# A nanobody on the helical face of a YkgJ family protein

The target is a YkgJ family cysteine cluster protein from a Nitrospirota bacterium; the chain used here may be one domain of it. The binder is a nanobody, a single antibody domain that makes contact mainly through three loops, CDR1, CDR2 and CDR3. Structures and outcomes alike are computed by a model that predicts structures; no assay has tested any of them.

Target sequence: MMILDSQRDAEVDERETLSAEQIALEIKRVFEEISPLIESFTSLVCPTCMNVCCRHKHSLYDEEDRLFLNALGVGAENNLNLDPEGPCEFLKETGCVRPRWLRPFRCTWYFCEGLLKYMPEASGKRYREMVKKLNDLIELRKKLLSIKKAPL

Starting nanobody sequence: QVQLQESGGGLVQAGGSLRLSCAASGTSFTILAMGWYRQAPGKEREFVATIFNGGDTDYADSVKGRFTISRDNAKNTVYLQMNSLKPEDTAVYYCAVLVYVYGDRGGLYRYWGQGTQVTVSS

Modelled complex:
């Protein structure tokens, strides 16, 4: 019975592990690197699209988003006073006004079916780089979550 | 949600060939990339090869020219043709996929296979 209570407190005995802030800085860097890759696809397709994909319900931070932003010392408040099905409050004529790292992660991994078909055909190299960075973000966010949710 | 079925491992003499396959099944998903990693006893898991939607590929330096990754999109299946095998290729080979799952519980997920043993005898 007592076996399970102590294993997690032994985590970092003089190891050179990254702190939550260091992991969050790396996540931010990857967001900054992936943004031009994604925009190289969306800037050619989305301005002429008749469908609005950015809706308010998709702009809300989840728990992992908040952990990331809090580790950077940035506030992460959701505006619950808007119609969830209405357009995202940050979407303007020139696109989203927030830097990508400040957006919910969903805004970076979500692509409509048209974009999913278009992107690998438009540029295999940029698509490959984008997908590799998406994988990096998934792993780094899991790593940050494990540090912040470790039991005491 | 997504299930992976690996096959094709086994024992082979140095200089021989093997072909690994990994089929992804499930509902309402799109595969962004499929690939292979390997882990030898006492070593960290290492990248081997990936094939992306659109057909572009990436290989570890240690396998370039000997291994070829390919896919059958109709079957959601990735293949790794391993030629000119060496004893240092001995490892458990893991299929990995990055998928986009549609729907209310949708998201971006990375799935791992259970692994298949490849043993290259000298």
């Amino acid at each position: 019975m007592m076996i399970l209570d102590s294993q997690r407190d032994a985590e970092v005995d003089e190891r050179e592990t990254l702190s939550a802030e260091q992991i969050a800085l790396e996540i931010k860097r990857v967001f900054e690197e992936i943004s031009p890759l994604i925009e190289s696809f969306t800037s050619l397709v989305c301005p002429t699209c008749m469908n609005v994909c950015c809706r308010h319900k998709h702009s809300l931070y989840d728990e992992e988003d908040r952990l990331f932003l809090n580790a950077l010392g940035v506030g992460a408040e959701n505006n619950l006073n808007l119609d969830p099905e209405g357009p995202c409050e940050f979407l303007k004529e020139t696109g989203c006004v927030r830097p990508r790292w400040l957006r919910p992660f969903r805004c970076t991994w979500y692509f409509c079916e048209g974009l999913l078909k278009y992107m690998p055909e438009a540029s295999g190299k940029r698509y490959r780089e984008m997908v590799k960075k998406l994988n990096d973000l998934i792993e780094l966010r899991k790593k940050l979550l494990s540090i912040k949710k470790a039991p005491l | 949600q997504v299930q992976l079925q690996e096959s094709g491992g086994g024992l082979v003499q140095a200089g021989g060939s093997l072909r690994l396959s990994c089929a992804a099944s499930g509902t309402s998903f799109t595969i962004l990339a499929m690939g292979w990693y390997r882990q030898a006893p006492g070593k960290e898991r290492e990248f081997v090869a990936t094939i992306f939607n659109g057909g572009d590929t990436d290989y570890a330096d240690s396998v370039k020219g000997r291994f070829t990754i390919s896919r059958d999109n109709a079957k959601n299946t990735v293949y790794l043709q391993m030629n000119s095998l060496k004893p240092e290729d001995t490892a458990v080979y893991y299929c990995a996929v990055l998928v986009y799952v549609y729907g209310d519980r949708g998201g971006l997920y990375r799935y791992w296979g259970q692994g298949t043993q490849v043993t290259v005898s000298s």

Residues are numbered sequentially along each chain, not by an antibody scheme.

## The target site

The site is mostly helical. Val131, Leu134 and Ile138 offer a greasy surface, Arg128 and Lys132 add positive charge, and Asn135 and Glu139 are polar. Trp109, Tyr110, Phe111 and Leu116 form a second, largely hydrophobic patch, and the chain's first residues, Met1 to Leu4, lie at the edge.

## CDR2 over the basic helix, with CDR3 alongside

Trial 1 combines F52D in CDR2 with G106V in CDR3, and the pair is predicted to bind far worse than the starting design. The binder's Phe52 packs against the target's Tyr127, Arg128, Val131 and Lys132, while Gly106 only grazes Trp109. With both mutations the model finds no reliable pose. Aspartate could suit the nearby positive charges, but it probably gives up too much hydrophobic contact. The starting design stays the reference.

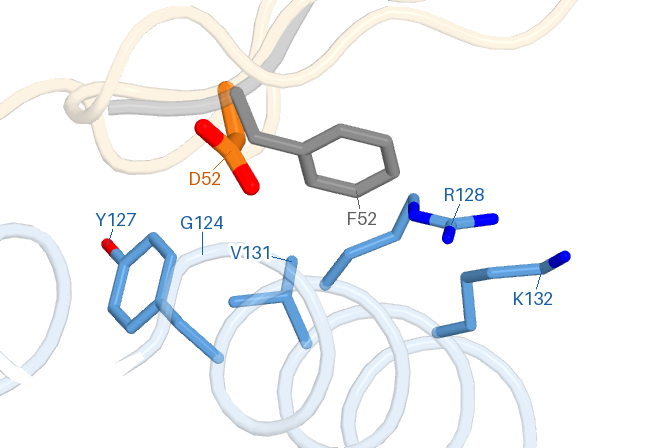
Close-up of F52D, with the old side chain gray, the new one orange and the target's Tyr127, Arg128, Val131 and Lys132 blue. Here and below, any dashes link polar atoms that lie close in one sampled model; some don't hold up in repeat predictions, and the text doesn't count them.

Trial 2 joins D58F in CDR2 to R110M in CDR3. Predicted binding is greatly reduced, and the starting design is kept. Asp58 forms a salt bridge with the target's Lys132, and Arg110 hydrogen-bonds to Asn135. Neither phenylalanine nor methionine can replace those polar interactions, a likely reason that the pose becomes unreliable, though the two effects cannot be separated.

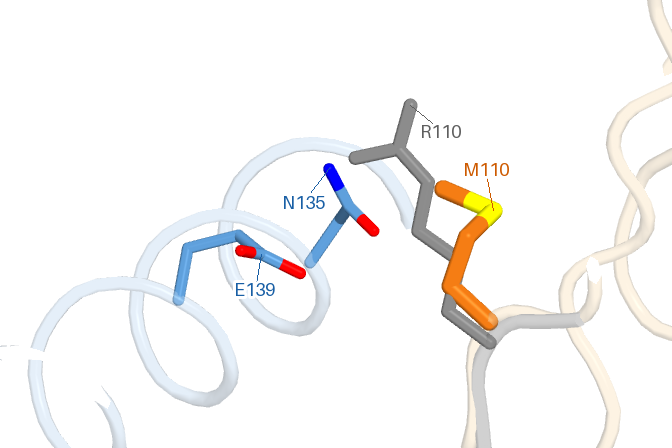
Close-up of R110M beside the target's Asn135 and Glu139.

Trial 3 pairs L32V in CDR1 with F52L in CDR2, and the modelled interaction gets much weaker. Leu32 packs on the target's Val131, next to the surface that Phe52 covers. Both replacements stay hydrophobic but are smaller, so lost contact area is a plausible cause. No dependable pose remains to confirm it, and neither mutation is carried forward.

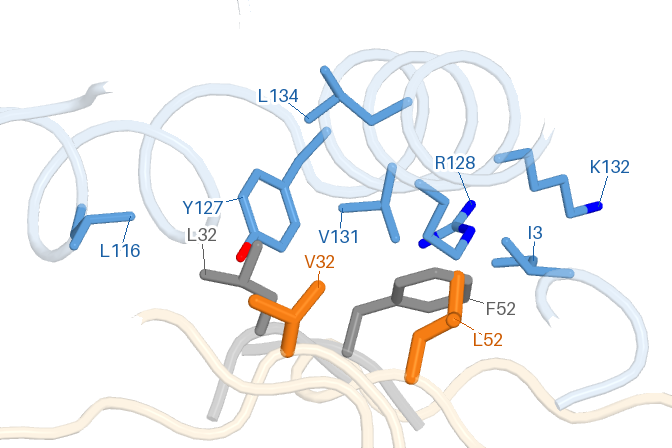
Close-up of F52L and L32V near the target's Tyr127, Arg128, Val131 and Lys132.

## CDR1 beside Leu116

Trial 4 makes a single mutation, T30I in CDR1, and is predicted to bind better. Thr30 has no steady contact with the target, whereas Ile30 packs on Leu116. Exchanging a small polar side chain for a greasy one probably suits this hydrophobic neighbor. T30I becomes part of the best design so far.

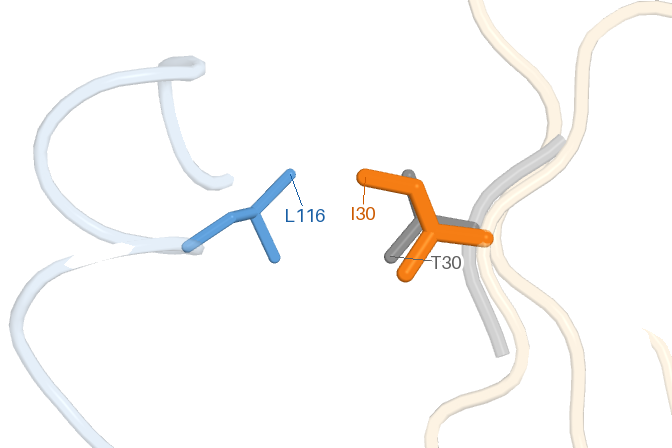
Close-up of T30I beside the target's Leu116.

## CDR2 and CDR3 along the long helix

Trial 5 brings F52L back, this time with G107S in CDR3, and predicted binding is again far worse. Phe52 still covers Tyr127, Arg128, Val131 and Lys132 on the target, and Gly107 lies lightly against Trp109. The variant has no trustworthy pose. Leucine lacks the aromatic ring, which may matter here, but G107S could also contribute. The design with T30I remains the best so far.

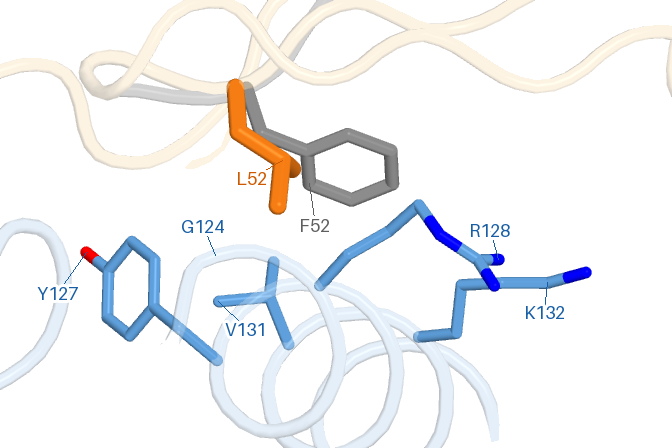
Close-up of F52L near the target's Tyr127, Arg128, Val131 and Lys132.

Trial 6 unites D56E in CDR2 with L98F in CDR3, and predicted binding is improved. Glu56 keeps the salt bridge that Asp56 makes with the target's Arg128 and also touches Gly124 and Lys125. Leu98 makes only slight contact with the helix; Phe98 packs on Val131, Leu134, Asn135 and Ile138. The larger hydrophobic ring probably helps, but the trial does not divide the credit. Both mutations are carried forward.

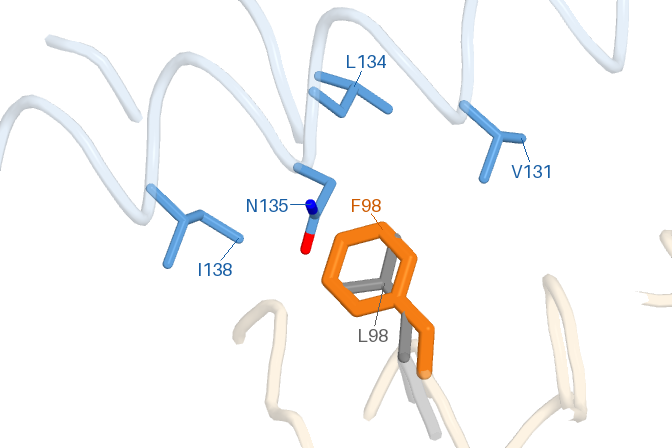
Close-up of L98F against the target's Val131, Leu134, Asn135 and Ile138.

Trial 7 tests F52W in CDR2 alone, and the design is predicted to bind far worse. Phe52 now packs on the target's Arg128, Val131 and Lys132. Tryptophan is also aromatic and hydrophobic, but larger, and the model cannot place the complex with confidence. The contacts do not show why, and Phe52 is retained.

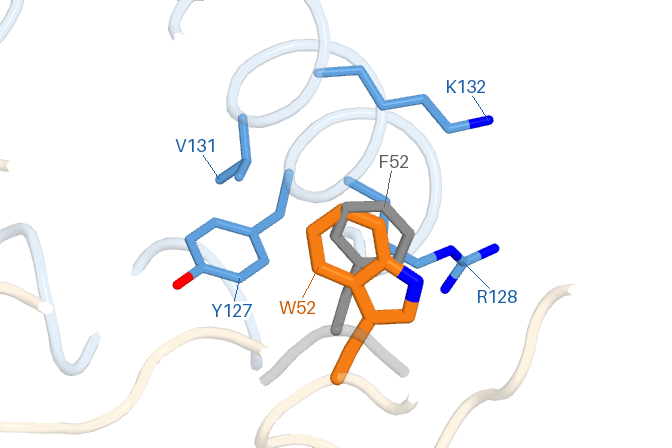
Close-up of F52W near the target's Tyr127, Arg128, Val131 and Lys132.

## CDR3 around Trp109

Trial 8 introduces G106L and L108H, both in CDR3, and the modelled interaction becomes much weaker. Leu108 packs on the target's Trp109, Leu134 and Ile138, with Gly106 just brushing Trp109. Histidine is more polar than leucine and probably fits this greasy surface less well, although G106L may share the blame. With no reliable pose, neither mutation is kept.

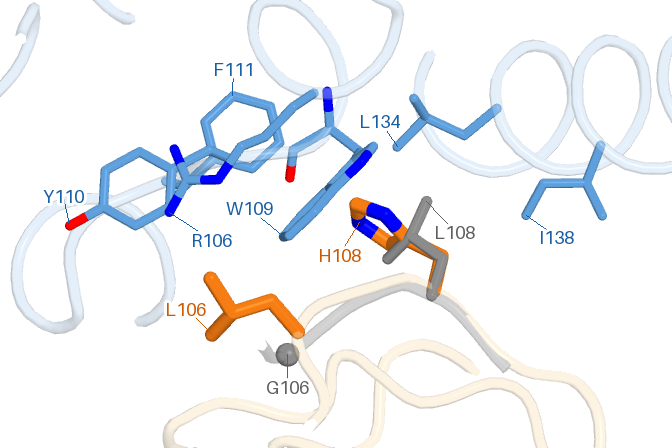
Close-up of L108H and G106L near the target's Trp109, Leu134 and Ile138.

Trial 9 puts F52W together with Y100L in CDR3, and this pair is predicted to bind better. Trp52 covers the same Arg128, Val131 and Lys132 as Phe52 did. Tyr100 packs on the target's Trp109, Tyr110 and Leu116 and hydrogen-bonds to the backbone of Phe111; Leu100 keeps packing on Trp109 and gains Phe111. The pose shifts, letting Ile30 reach Glu113 and Leu32 reach Leu116, while Leu32's backbone hydrogen-bonds to Tyr127. Since F52W fails alone, its benefit appears to depend on Y100L, whose own effect is untested. Both join the best design so far.

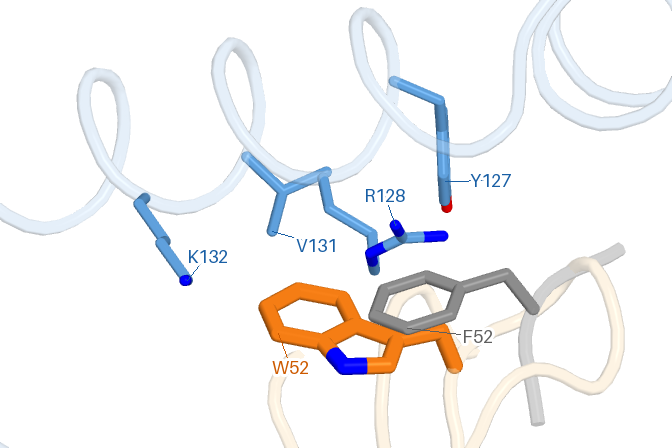
Close-up of F52W near the target's Tyr127, Arg128, Val131 and Lys132.

## The polar edge and the start of the target chain

Trial 10 applies E56D in CDR2 and R110Q in CDR3, and predicted binding is improved. Asp56 preserves the salt bridge with the target's Arg128. Arg110 hydrogen-bonds to Asn135, whereas Gln110 bonds to both Asn135 and Glu139. Elsewhere, the binder's framework residue Tyr37 gains a hydrogen bond to the backbone of Met2. Glutamine's uncharged polar group seems well suited to this edge, but the gain belongs to the pair. Both mutations are carried forward.

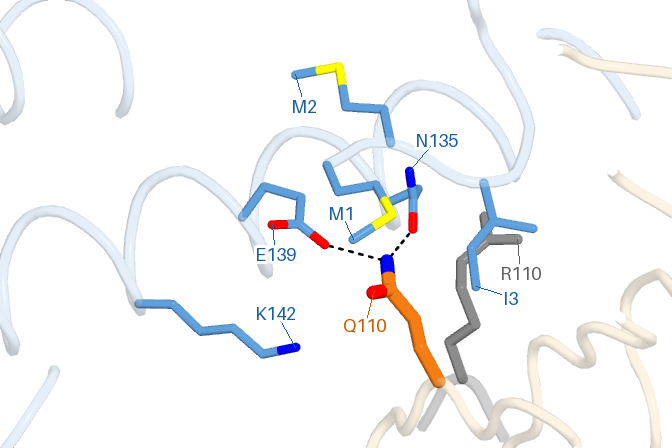
Close-up of R110Q near the target's Asn135 and Glu139.

Trial 11 sets T50N in CDR2 beside G107A in CDR3, and the result is predicted to bind far worse. Position 50 has no steady target contact before or after, and position 107 merely skims Trp109 in both designs. The contacts therefore leave the large loss unexplained. Thr50 and Gly107 stay.

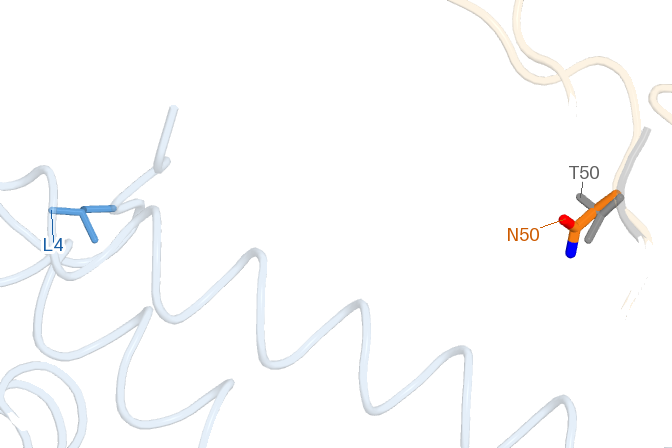
Close-up of T50N near the target's Leu4.

Trial 12 changes only Gly107, through G107D in CDR3, and predicted binding is reduced. Asp107 touches Trp109 as lightly as glycine did. Thr50 gains a hydrogen bond to the backbone of the target's Ile3 and Trp52 packs on Tyr127, but Leu100 loses Phe111. A charged side chain may sit poorly beside aromatic Trp109. The mutation is not carried forward.

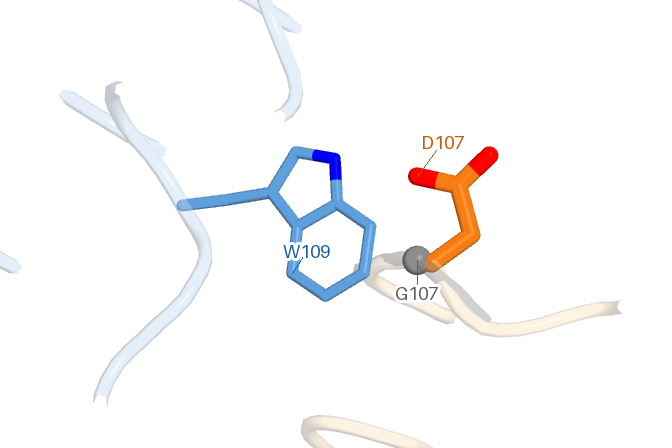
Close-up of G107D beside the target's Trp109.

## Charge at Arg128 and the groove filled by position 98

Trial 13 couples D56N in CDR2 with F98H in CDR3, and the modelled interaction gets far weaker. Asp56 holds a salt bridge with the target's Arg128, and Phe98 packs on Leu4, Val131, Leu134, Asn135 and Ile138. Asparagine has no charge for that salt bridge, and histidine is more polar than phenylalanine; either change could hurt. The model offers no secure pose, and Asp56 and Phe98 remain.

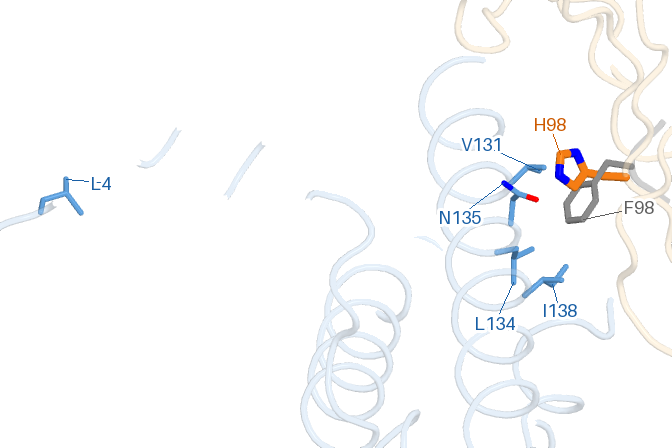
Close-up of F98H near the target's Leu4, Val131, Leu134, Asn135 and Ile138.

Trial 14 combines L32Y in CDR1 with G106S in CDR3 and is predicted to bind far worse. Leu32 packs on the target's Leu116 and Val131, and its backbone hydrogen-bonds to Tyr127. Tyrosine is bulkier and carries a polar hydroxyl, which may not suit this greasy spot, though G106S is a possible cause too. The pose is unreliable, and the best design so far does not change.

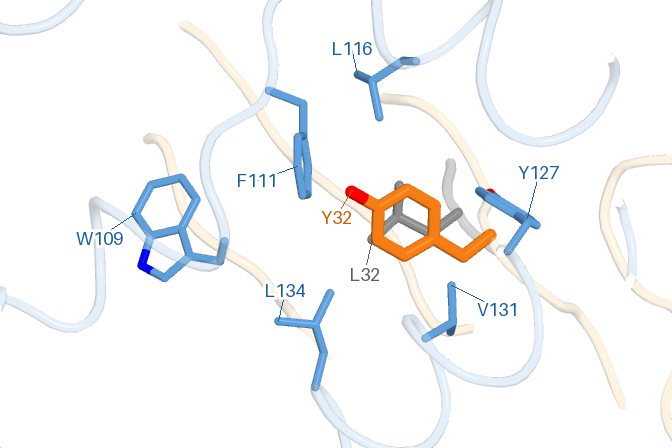
Close-up of L32Y near the target's Leu116, Tyr127, Val131 and Leu134.

Trial 15 makes D56E in CDR2 and F98W in CDR3, with a large predicted loss of binding. Glutamate held the salt bridge to the target's Arg128 in earlier designs, so tryptophan is the likelier problem: it is larger than the phenylalanine that already packs along Val131, Leu134 and Ile138. That remains an inference, because no confident model of the variant exists. Neither mutation is adopted.

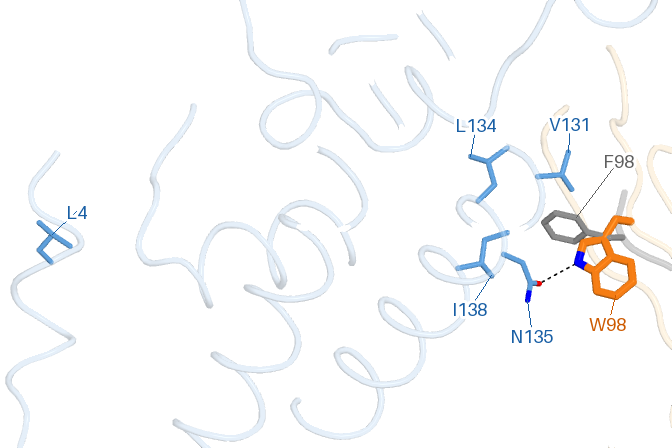
Close-up of F98W near the target's Leu4, Val131, Leu134, Asn135 and Ile138.

## CDR1 and its neighbors

Trial 16 places L32K in CDR1 with G107V in CDR3, and predicted binding is far worse. Leu32's contacts with the target's Leu116 and Val131 are hydrophobic, so a positively charged lysine is probably a poor substitute. G107V may add to the damage, and the modelled pose cannot be trusted. Leu32 and Gly107 are retained.

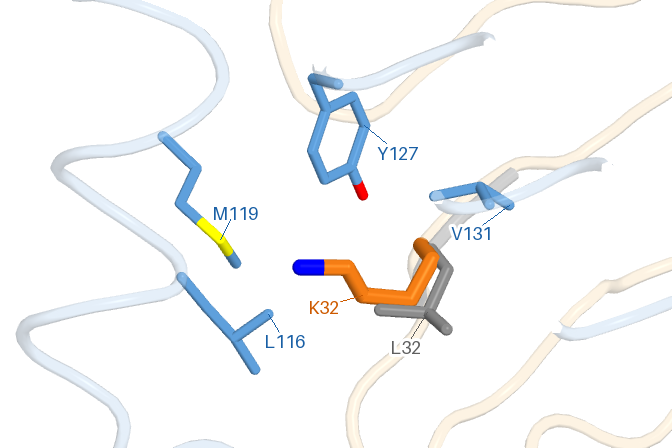
Close-up of L32K near the target's Leu116, Tyr127 and Val131.

Trial 17 isolates L32F in CDR1, and the variant is predicted to bind worse. Phe32 actually touches more of the target: Phe111, Leu116, Tyr127, Val131 and Leu134. Yet Ile30 and Tyr102 both lose Glu113, and Tyr37 gives up its hydrogen bond to the backbone of Met2. The larger ring may gain its contacts at its neighbors' expense. Leucine stays.

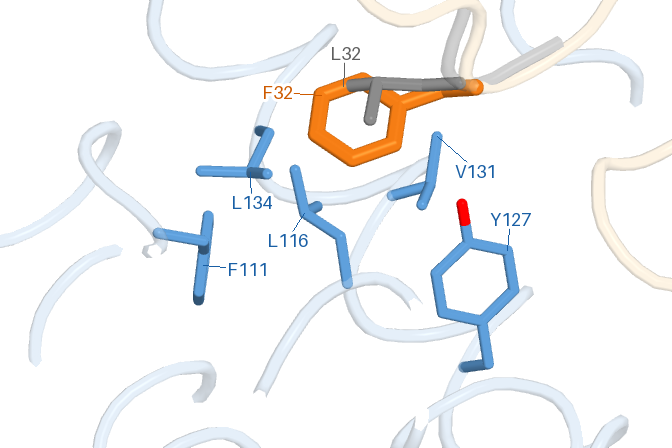
Close-up of L32F near the target's Phe111, Leu116, Tyr127, Val131 and Leu134.

Trial 18 joins N53S in CDR2 to F98Y in CDR3, and predicted binding is reduced. Asn53 packs on the target's Tyr127, while Ser53 hydrogen-bonds to it. Tyr98 keeps Leu4, Val131 and Asn135 but loses Leu134 and Ile138, and Gln110 loses both its hydrogen bonds. Tyrosine's added hydroxyl may be unwelcome on this greasy surface, though N53S is not ruled out. Neither mutation is kept.

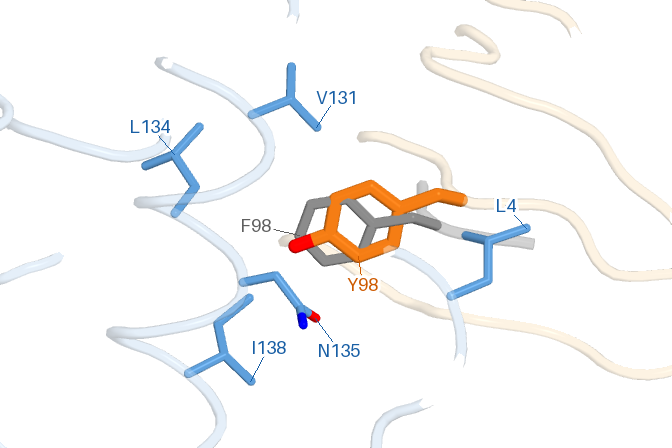
Close-up of F98Y near the target's Leu4, Val131, Leu134, Asn135 and Ile138.

## The complete interface

The best design overall is the one from trial 10. It differs from the start by T30I/F52W/L98F/Y100L/R110Q, with Asp56 back to its original identity, and is predicted to bind far better than the starting design.

Final nanobody sequence: QVQLQESGGGLVQAGGSLRLSCAASGTSFIILAMGWYRQAPGKEREFVATIWNGGDTDYADSVKGRFTISRDNAKNTVYLQMNSLKPEDTAVYYCAVFVLVYGDRGGLYQYWGQGTQVTVSS

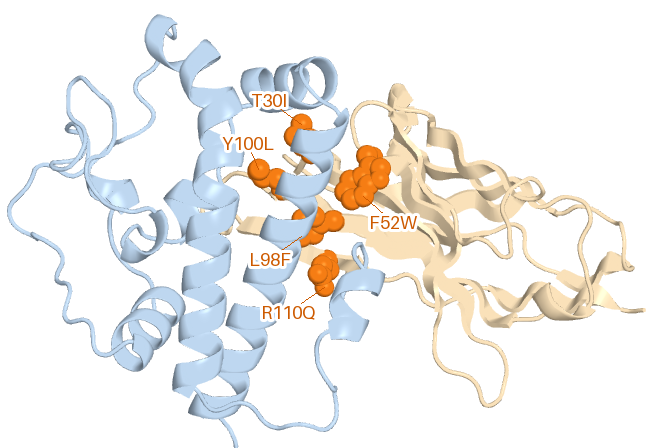
The whole final complex, with the target pale blue, the binder pale orange and the side chains that differ from the start shown as orange spheres.

## What this target wants from a binder

The predictions favor a hydrophobic core flanked by well-placed polar contacts. At position 98, phenylalanine is the best choice seen, packing along the target's Val131, Leu134 and Ile138; histidine, tryptophan and tyrosine all accompany losses, though always with a second mutation. Leucine at 108 serves the same surface and Trp109. In CDR1, isoleucine at 30 is favored on its own evidence, and leucine at 32 outperforms every substitute tried, including the larger phenylalanine tested alone.

Position 52 calls for a large aromatic side chain, but its partner matters: tryptophan is favored with leucine at 100 and fails with tyrosine there. Position 56 should carry a negative charge for Arg128. Aspartate and glutamate both maintain that salt bridge, and the trials do not rank them cleanly. At 110, glutamine is favored for reaching Asn135 and Glu139.

The predictions advise against altering Gly106 or Gly107. Every such change accompanies a loss, although only G107D is tested alone. They also caution against judging a mutation by its contacts alone, since L32F gains several and is still predicted to bind worse.